The site on NapG, a ferredoxin-type protein from Escherichia coli, poses a mixed chemical problem. Leucine, valine and proline side chains lie among charged groups and loop backbone, so a binder has to cover greasy patches without stranding the polar atoms beside them. Every structure and outcome here is computed, and none comes from measurement.

Target sequence: SGVRLRPPGAINENAFASACVRCGQCVQACPYDTLKLATLASGLSAGTPYFVARDIPCEMCEDIPCAKVCPSGALDREIESIDDARMGLAVLVDQENCLNFQGLRCDVCYRECPKIDEAITLELERNTRTGKHARFLPTVHSDACTGCGKCEKVCVLEQPAIKVLPLSLAKGELGHHYRFGWLEGNNGKS

Starting minibinder, 85 residues: QSLEEIMKKLAELFQEFIEKYGYQEYDENKEKFIEFAKENGYEEDIDYLLEEFEKKNLNFHDFLVLSLAFPGNPEKIKRILKRLQ

The two are predicted to dock like this:
Amino acid sequence: SGVRLRPPGAINENAFASACVRCGQCVQACPYDTLKLATLASGLSAGTPYFVARDIPCEMCEDIPCAKVCPSGALDREIESIDDARMGLAVLVDQENCLNFQGLRCDVCYRECPKIDEAITLELERNTRTGKHARFLPTVHSDACTGCGKCEKVCVLEQPAIKVLPLSLAKGELGHHYRFGWLEGNNGKS
Amino acid sequence: QSLEEIMKKLAELFQEFIEKYGYQEYDENKEKFIEFAKENGYEEDIDYLLEEFEKKNLNFHDFLVLSLAFPGNPEKIKRILKRLQ
């Protein structure tokens, strides 16, 4: 019941189901039980690999064993660094419930990010009239986030306030409307 | 049926659509989902939702994305859609 994300190195979703030979080798190669195979109920996607960030996120293995065993190129074997993976984009979708937007002190998504201070920062927001009630807002940087999902997994809320969305939905025109606490690279000016 | 009830029903249908066909290119999700809804007996629901969204100036693409972010919570989806206007 969560957003299904492709393993690191996955080609564009429109081509993924056609390229995947449904061999299951990527699932067997994953040392953390992150990857699952879609069941027959998934129709055209049946037998293809995915993970759900809130269940078991990607550990961003340096050797990328899931992609290296892919025989068809549905997972790009030539991916040079796990930091180049774009499994999705973490978006702070629920500012109403996020503890930091309420003025409390929480840093678990920031602290647990494998690319801390690159993919996620805590941005200070102060009340300029009083200088009190400062908030440290989790902010995802889209040019560095790999979409691994650790931030979503560790969120202390029952429904996570930060969620990894498919890149095609999180960015582009729709993504501008869901930019809750994230910055585009050069788009962050003024 | 209320707008929220129809939103919940169609959000659940969209999850089924995505599970079967994957995430489409940005500009195709709306069109293909509407076609899927009509083919699966939801024509009145989708027509009503689209009409209400046009009347209220709510973005249908945003609804589809938010339905993934807030499953089962049409009230929150509607609140966010209004804020994004």

At the outset, binder E19, K20 and Y21 on helix 1 meet target R4, S42 and L44. In the next loop, Y23 covers target P166 and L169, and E25 meets target N14. On helix 4, V65 also touches target L169, while A69 and the adjoining loop's F70 lie against target V93. Helix 5 pairs K76 and R79 with target D94 and E96. Each step modifies the current lead, initially this design.

Step 1. Per the model, Y26->N, D62->S and L84->S together lower affinity. Both new serines hydrogen-bond to target H177, but L84's packing against target F180 disappears, as does the bond from binder A69's backbone to target K163. The new polar contacts apparently fail to repay these losses.

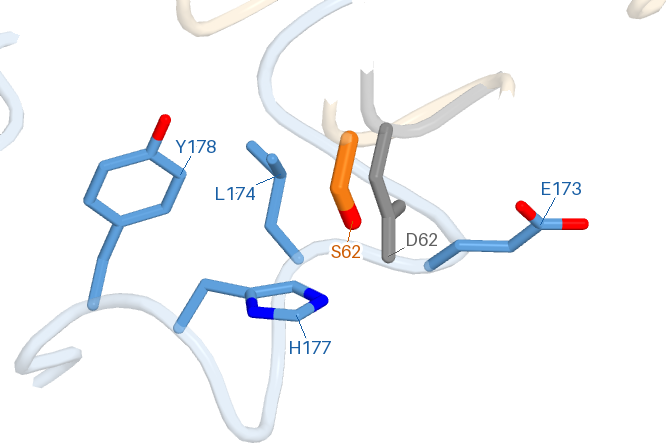
D62->S near target E173, L174, H177 and Y178, with the old side chain gray, the new one orange and target residues blue. The close-ups each come from a single predicted structure, whose polar contacts are dashed; only those that persist from model to model count as bonds in the text.

Step 2. The binder bearing L3->E, Q24->E, K76->R and I80->N is predicted to engage the target about as tightly as the current lead. R76 forms salt bridges with target D94 and E96, where lysine reaches only D94. However, binder positions 70 and 80 lose touch with target V93, which may offset that gain.

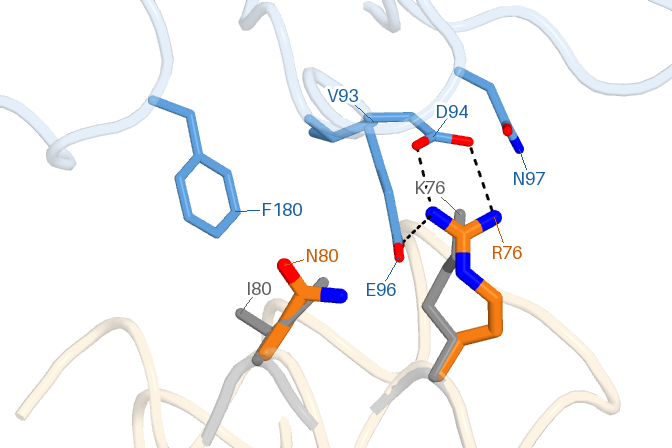
K76->R and I80->N near target V93, D94 and E96.

Step 3. The Y23->I, H61->Y, L66->I variant, set against the current lead, is a far weaker binder in the model. It cannot be placed reliably on the target. Of the replaced residues, only Y23 has steady contacts, with target P166 and L169, but the helix 4 replacements could also contribute.

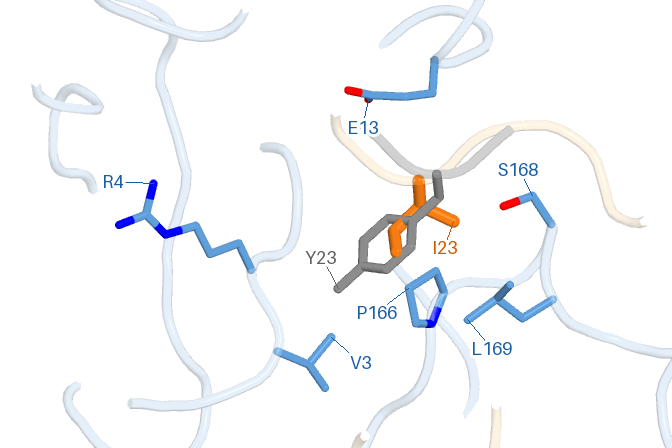
Y23->I near target R4, P166 and L169.

Step 4. With Y23->D, E25->D and K76->R in place, predicted binding falls. The binder shifts, both aspartates lie against target E13, and R76 pairs with target D94 and E96. Uncovering target P166 and L169 and crowding like charges are plausible costs.

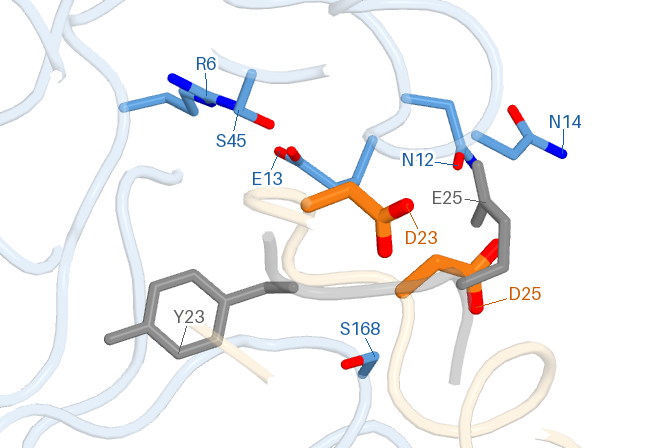
Y23->D and E25->D near target E13, N14 and S45, with the old binder laid onto the new pose.

Step 5. A single replacement is made: K56->M. The computed outcome for binding is a steep decline, with no dependable placement of the binder. K56, on helix 3, has no lasting target contact, so the contacts do not explain this.

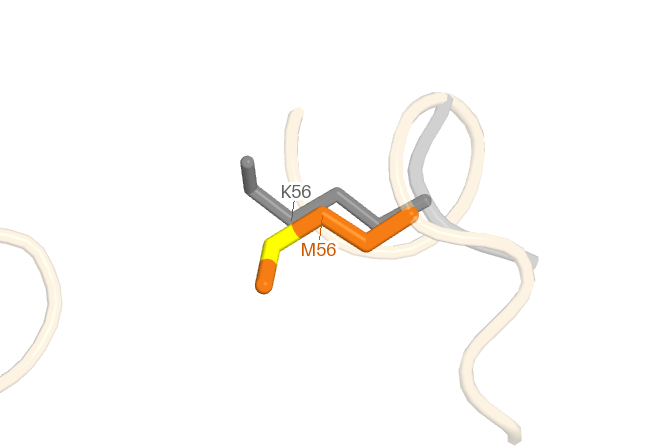
K56->M, with the old binder laid onto the new pose and no target residue close enough to draw.

Step 6. Per the model, I80->F leaves affinity essentially unchanged. On helix 5, isoleucine grazes target V93, whereas the larger ring rests against target H177. This new contact brings no evident benefit, and the starting design remains the current lead.

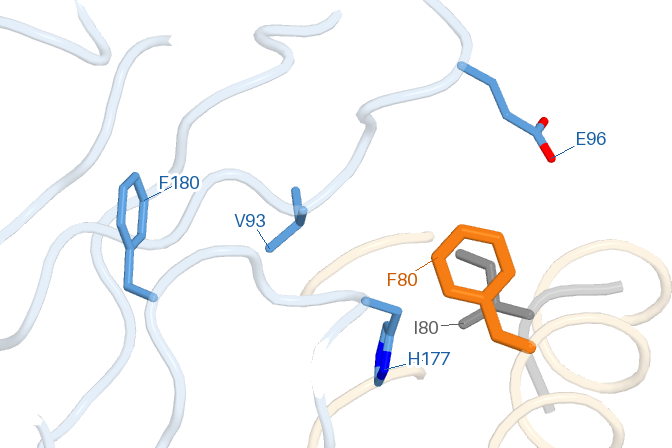
I80->F near target V93, E96, H177 and F180.

Step 7. The binder bearing Y23->D, E25->D, I34->A and F70->N is expected to hold the target far less tightly than the current lead. No credible complex emerges. Beyond the aspartates seen in step 4, it loses the ring that covers target V93 and D94, and trimming I34 might loosen the packing of helix 2.

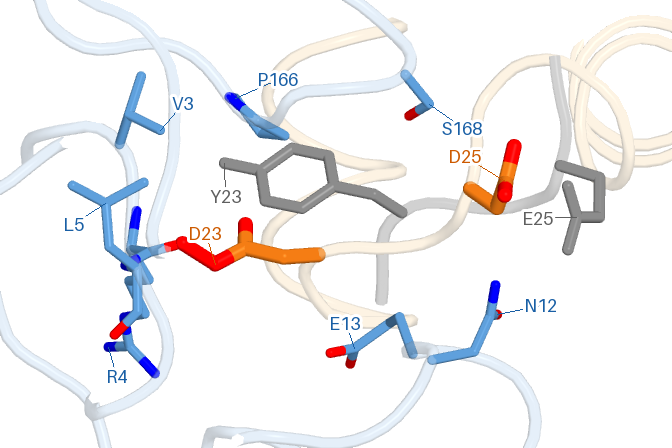
Y23->D and E25->D near target R4, E13 and P166.

Step 8. The E25->L, F70->N, R83->V variant is modelled as a much weaker binder than the current lead. Its position on the target is uncertain. In the lead, E25 meets target N14 and R83 brushes target E96 and F180. F70->N recurs from step 7, suggesting that the ring matters, though neither step isolates it.

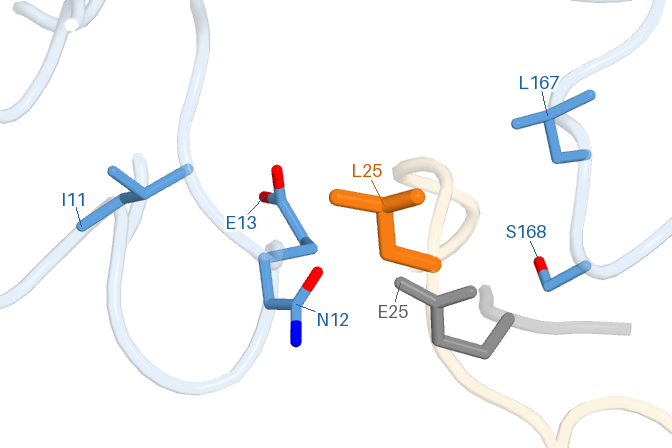
E25->L near target N12, E13 and S168, with the old binder laid onto the new pose.

Step 9. With Q24->E in place, computed binding stays about level. The loop glutamine only skims target N14 and S168, while glutamate makes a backbone hydrogen bond to S168. Such a bond needs no particular side chain, so the added charge may have little to do.

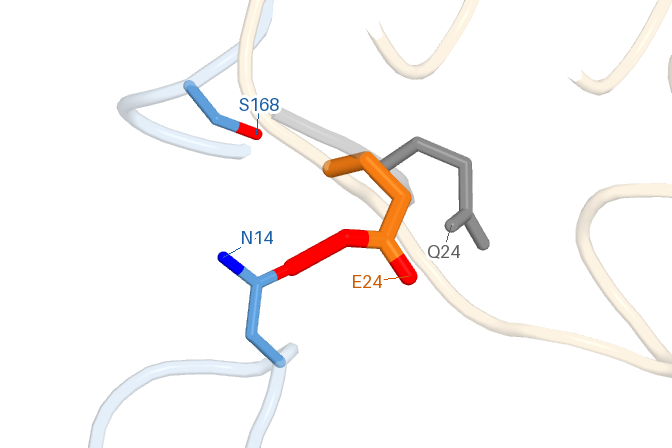
Q24->E near target N14 and S168.

Step 10. The binder receives Q24->E, D27->E, E44->D and K76->R. The predicted outcome for binding is a large decline, and no trustworthy arrangement is found. D27 and E44 have no stable target contacts, and the other replacements are tolerated in step 2, so the cause is unclear.

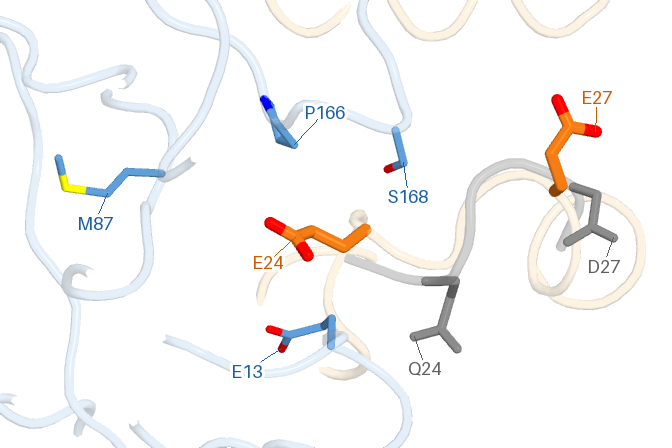
Q24->E and D27->E near target E13, P166 and S168, with the old binder laid onto the new pose.

Step 11. Per the model, K20->Q, Y23->T, D62->T and L84->W hardly alter affinity. In a shifted pose, Q20 bonds through its backbone to target S45 instead of L44, and T23 still covers target P166 and L169. T62 reaches target L174, and position 84 trades target F180 for L174, H177 and Y178. In this company, position 23 seems to manage without a ring.

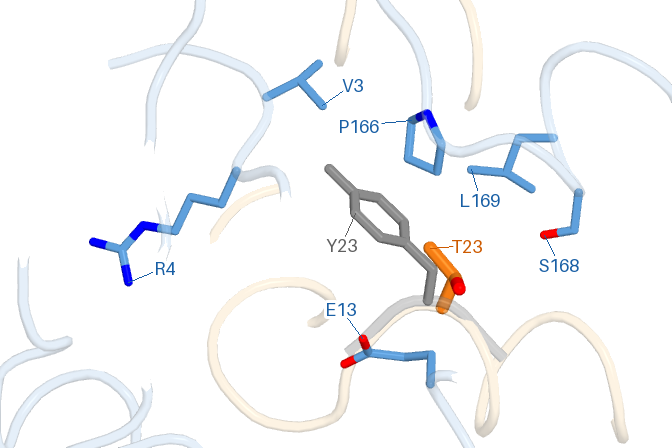
Y23->T near target R4, P166 and L169.

Step 12. The binder bearing F63->W is predicted to grip the target about as tightly as the current lead. Neither ring at this helix 4 position makes sustained contact with the target, which fits the outcome.

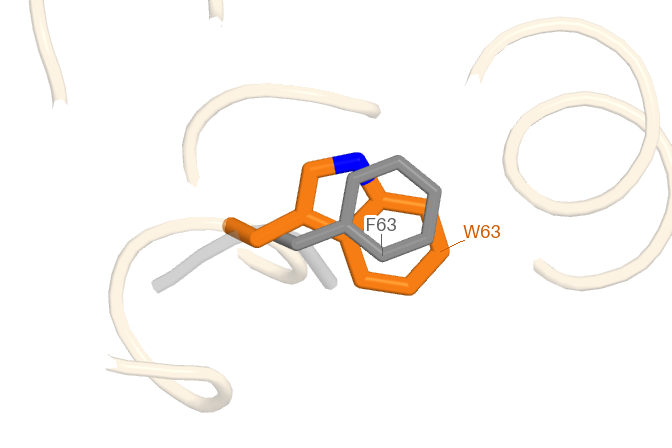
F63->W, with no target residue close enough to draw.

Step 13. The E19->S variant, set against the current lead, is probably a weaker binder in the model. Glutamate lies along target R4, which the short, neutral serine scarcely reaches. Binder Y23 also leaves target L169, so any cost may be partly indirect.

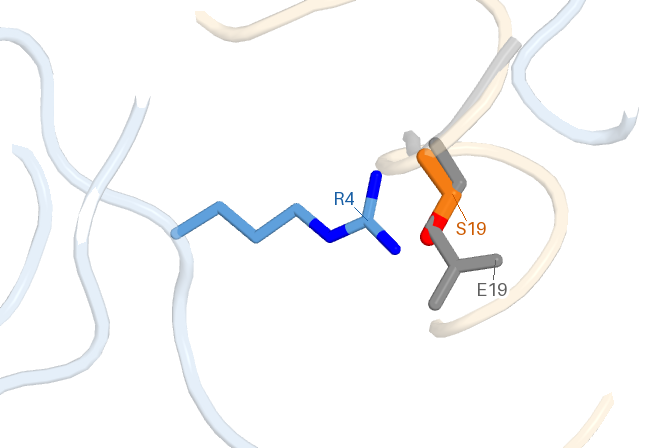
E19->S near target R4.

Step 14. With Q24->M, F70->Y and K78->L in place, predicted binding rises sharply. Y70 keeps phenylalanine's contacts with target V93 and D94, adds Q159 and K163, and hydrogen-bonds to the target backbone at P160 and A161. Binder N73 and K76 also gain bonds to target Q159.

Tyrosine is the likeliest cause, since its hydroxyl can satisfy loop backbone while its ring still covers nonpolar surface, but it is not tested alone. M24 makes the backbone bond to target S168 that brings no gain in step 9, and L78 has no steady target contact. All three replacements carry forward into the current lead.

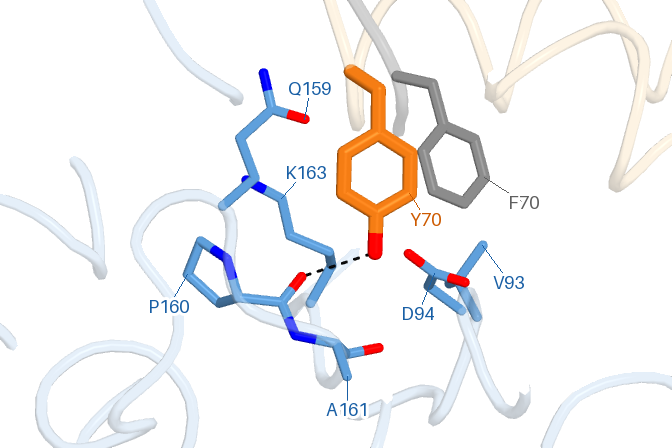
F70->Y near target V93, D94, Q159, P160, A161 and K163.

Step 15. The binder receives Y21->N, N29->L, N57->G and V65->I. The computed outcome for binding is an improvement. L29 on helix 2 settles against target L169, which asparagine only brushes, I65 retains valine's contacts with target L165 and L169, and binder L68 now reaches target P166. N21 gives up target L44, and position 57 stays out of the interface. Fuller cover of the hydrophobic patch may explain the gain, although no replacement is isolated. This variant becomes the current lead.

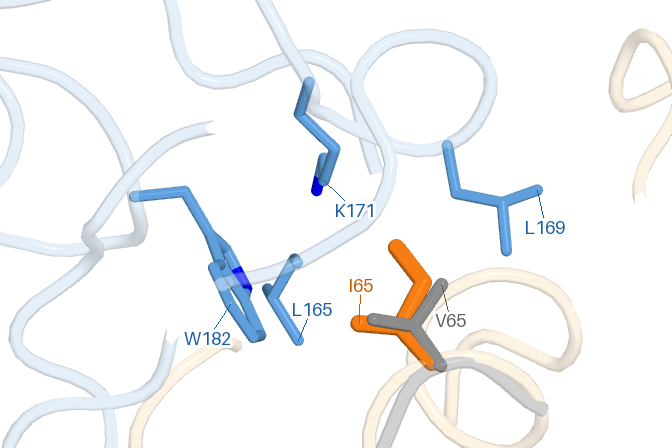
V65->I near target L165, L169, K171 and W182.

Step 16. Per the model, E31->K slightly boosts affinity. Neither residue at this helix 2 position holds on to the target, so the effect is presumably indirect. Elsewhere, binder E19 gains contact with target S42, and I65 with target K171. The replacement is kept.

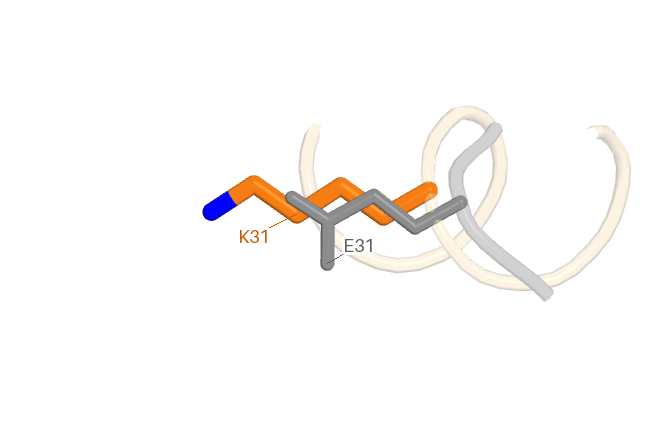
E31->K, with no target residue close enough to draw.

Step 17. The binder bearing K20->Y, Y23->S, H61->M and K76->T is predicted to engage the target less tightly than the current lead. Y20 finds target G43, but S23 loses tyrosine's packing against target P166 and its bond to the backbone of target R4. M61 lacks histidine's bond to the backbone of target L169, and T76 keeps neither the salt bridge to target D94 nor the bond to Q159. These lost polar partnerships likely outweigh the new packing, and the replacements are dropped.

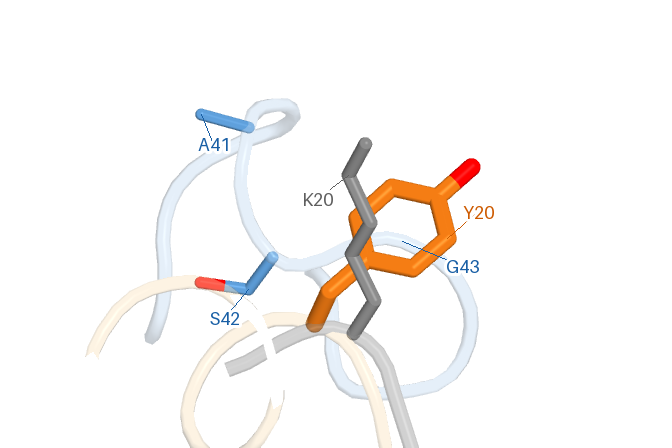
K20->Y near target A41, S42 and G43.

The best design overall is the lead from step 16, carrying Y21->N, Q24->M, N29->L, E31->K, N57->G, V65->I, F70->Y and K78->L. It is predicted to bind far better than the start, and its interface is modelled with confidence.

Final sequence: QSLEEIMKKLAELFQEFIEKNGYMEYDELKKKFIEFAKENGYEEDIDYLLEEFEKKGLNFHDFLILSLAYPGNPEKILRILKRLQ

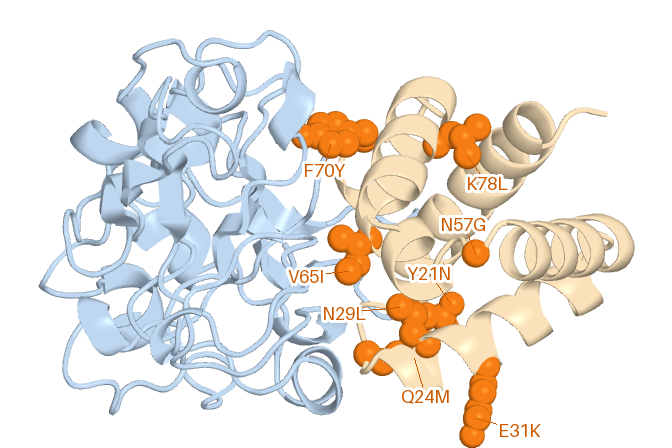
The final complex, with the target pale blue, the binder pale orange and side chains that differ from the start as orange spheres.

The predictions favor tyrosine at binder position 70, with its ring against target V93 and K163 and a hydrogen bond to the backbone of target P160. They also favor aliphatic side chains at binder 29, 65 and 68 over target L169 and P166. Around these, binder Y23 and H61 combine packing with bonds to target backbone, and charges are matched: binder E19 and D62 face target R4 and K171, while binder K76 and R79 face the acidic target pair D94 and E96.

Mostly on the evidence of combined replacements, the predictions disfavor asparagine at binder 70, aspartate, serine or isoleucine at 23, and a short neutral side chain at 76 or, probably, at 19. Reaching for target H177 shows no benefit, and positions without target contacts, such as binder K56, should not be assumed free to change.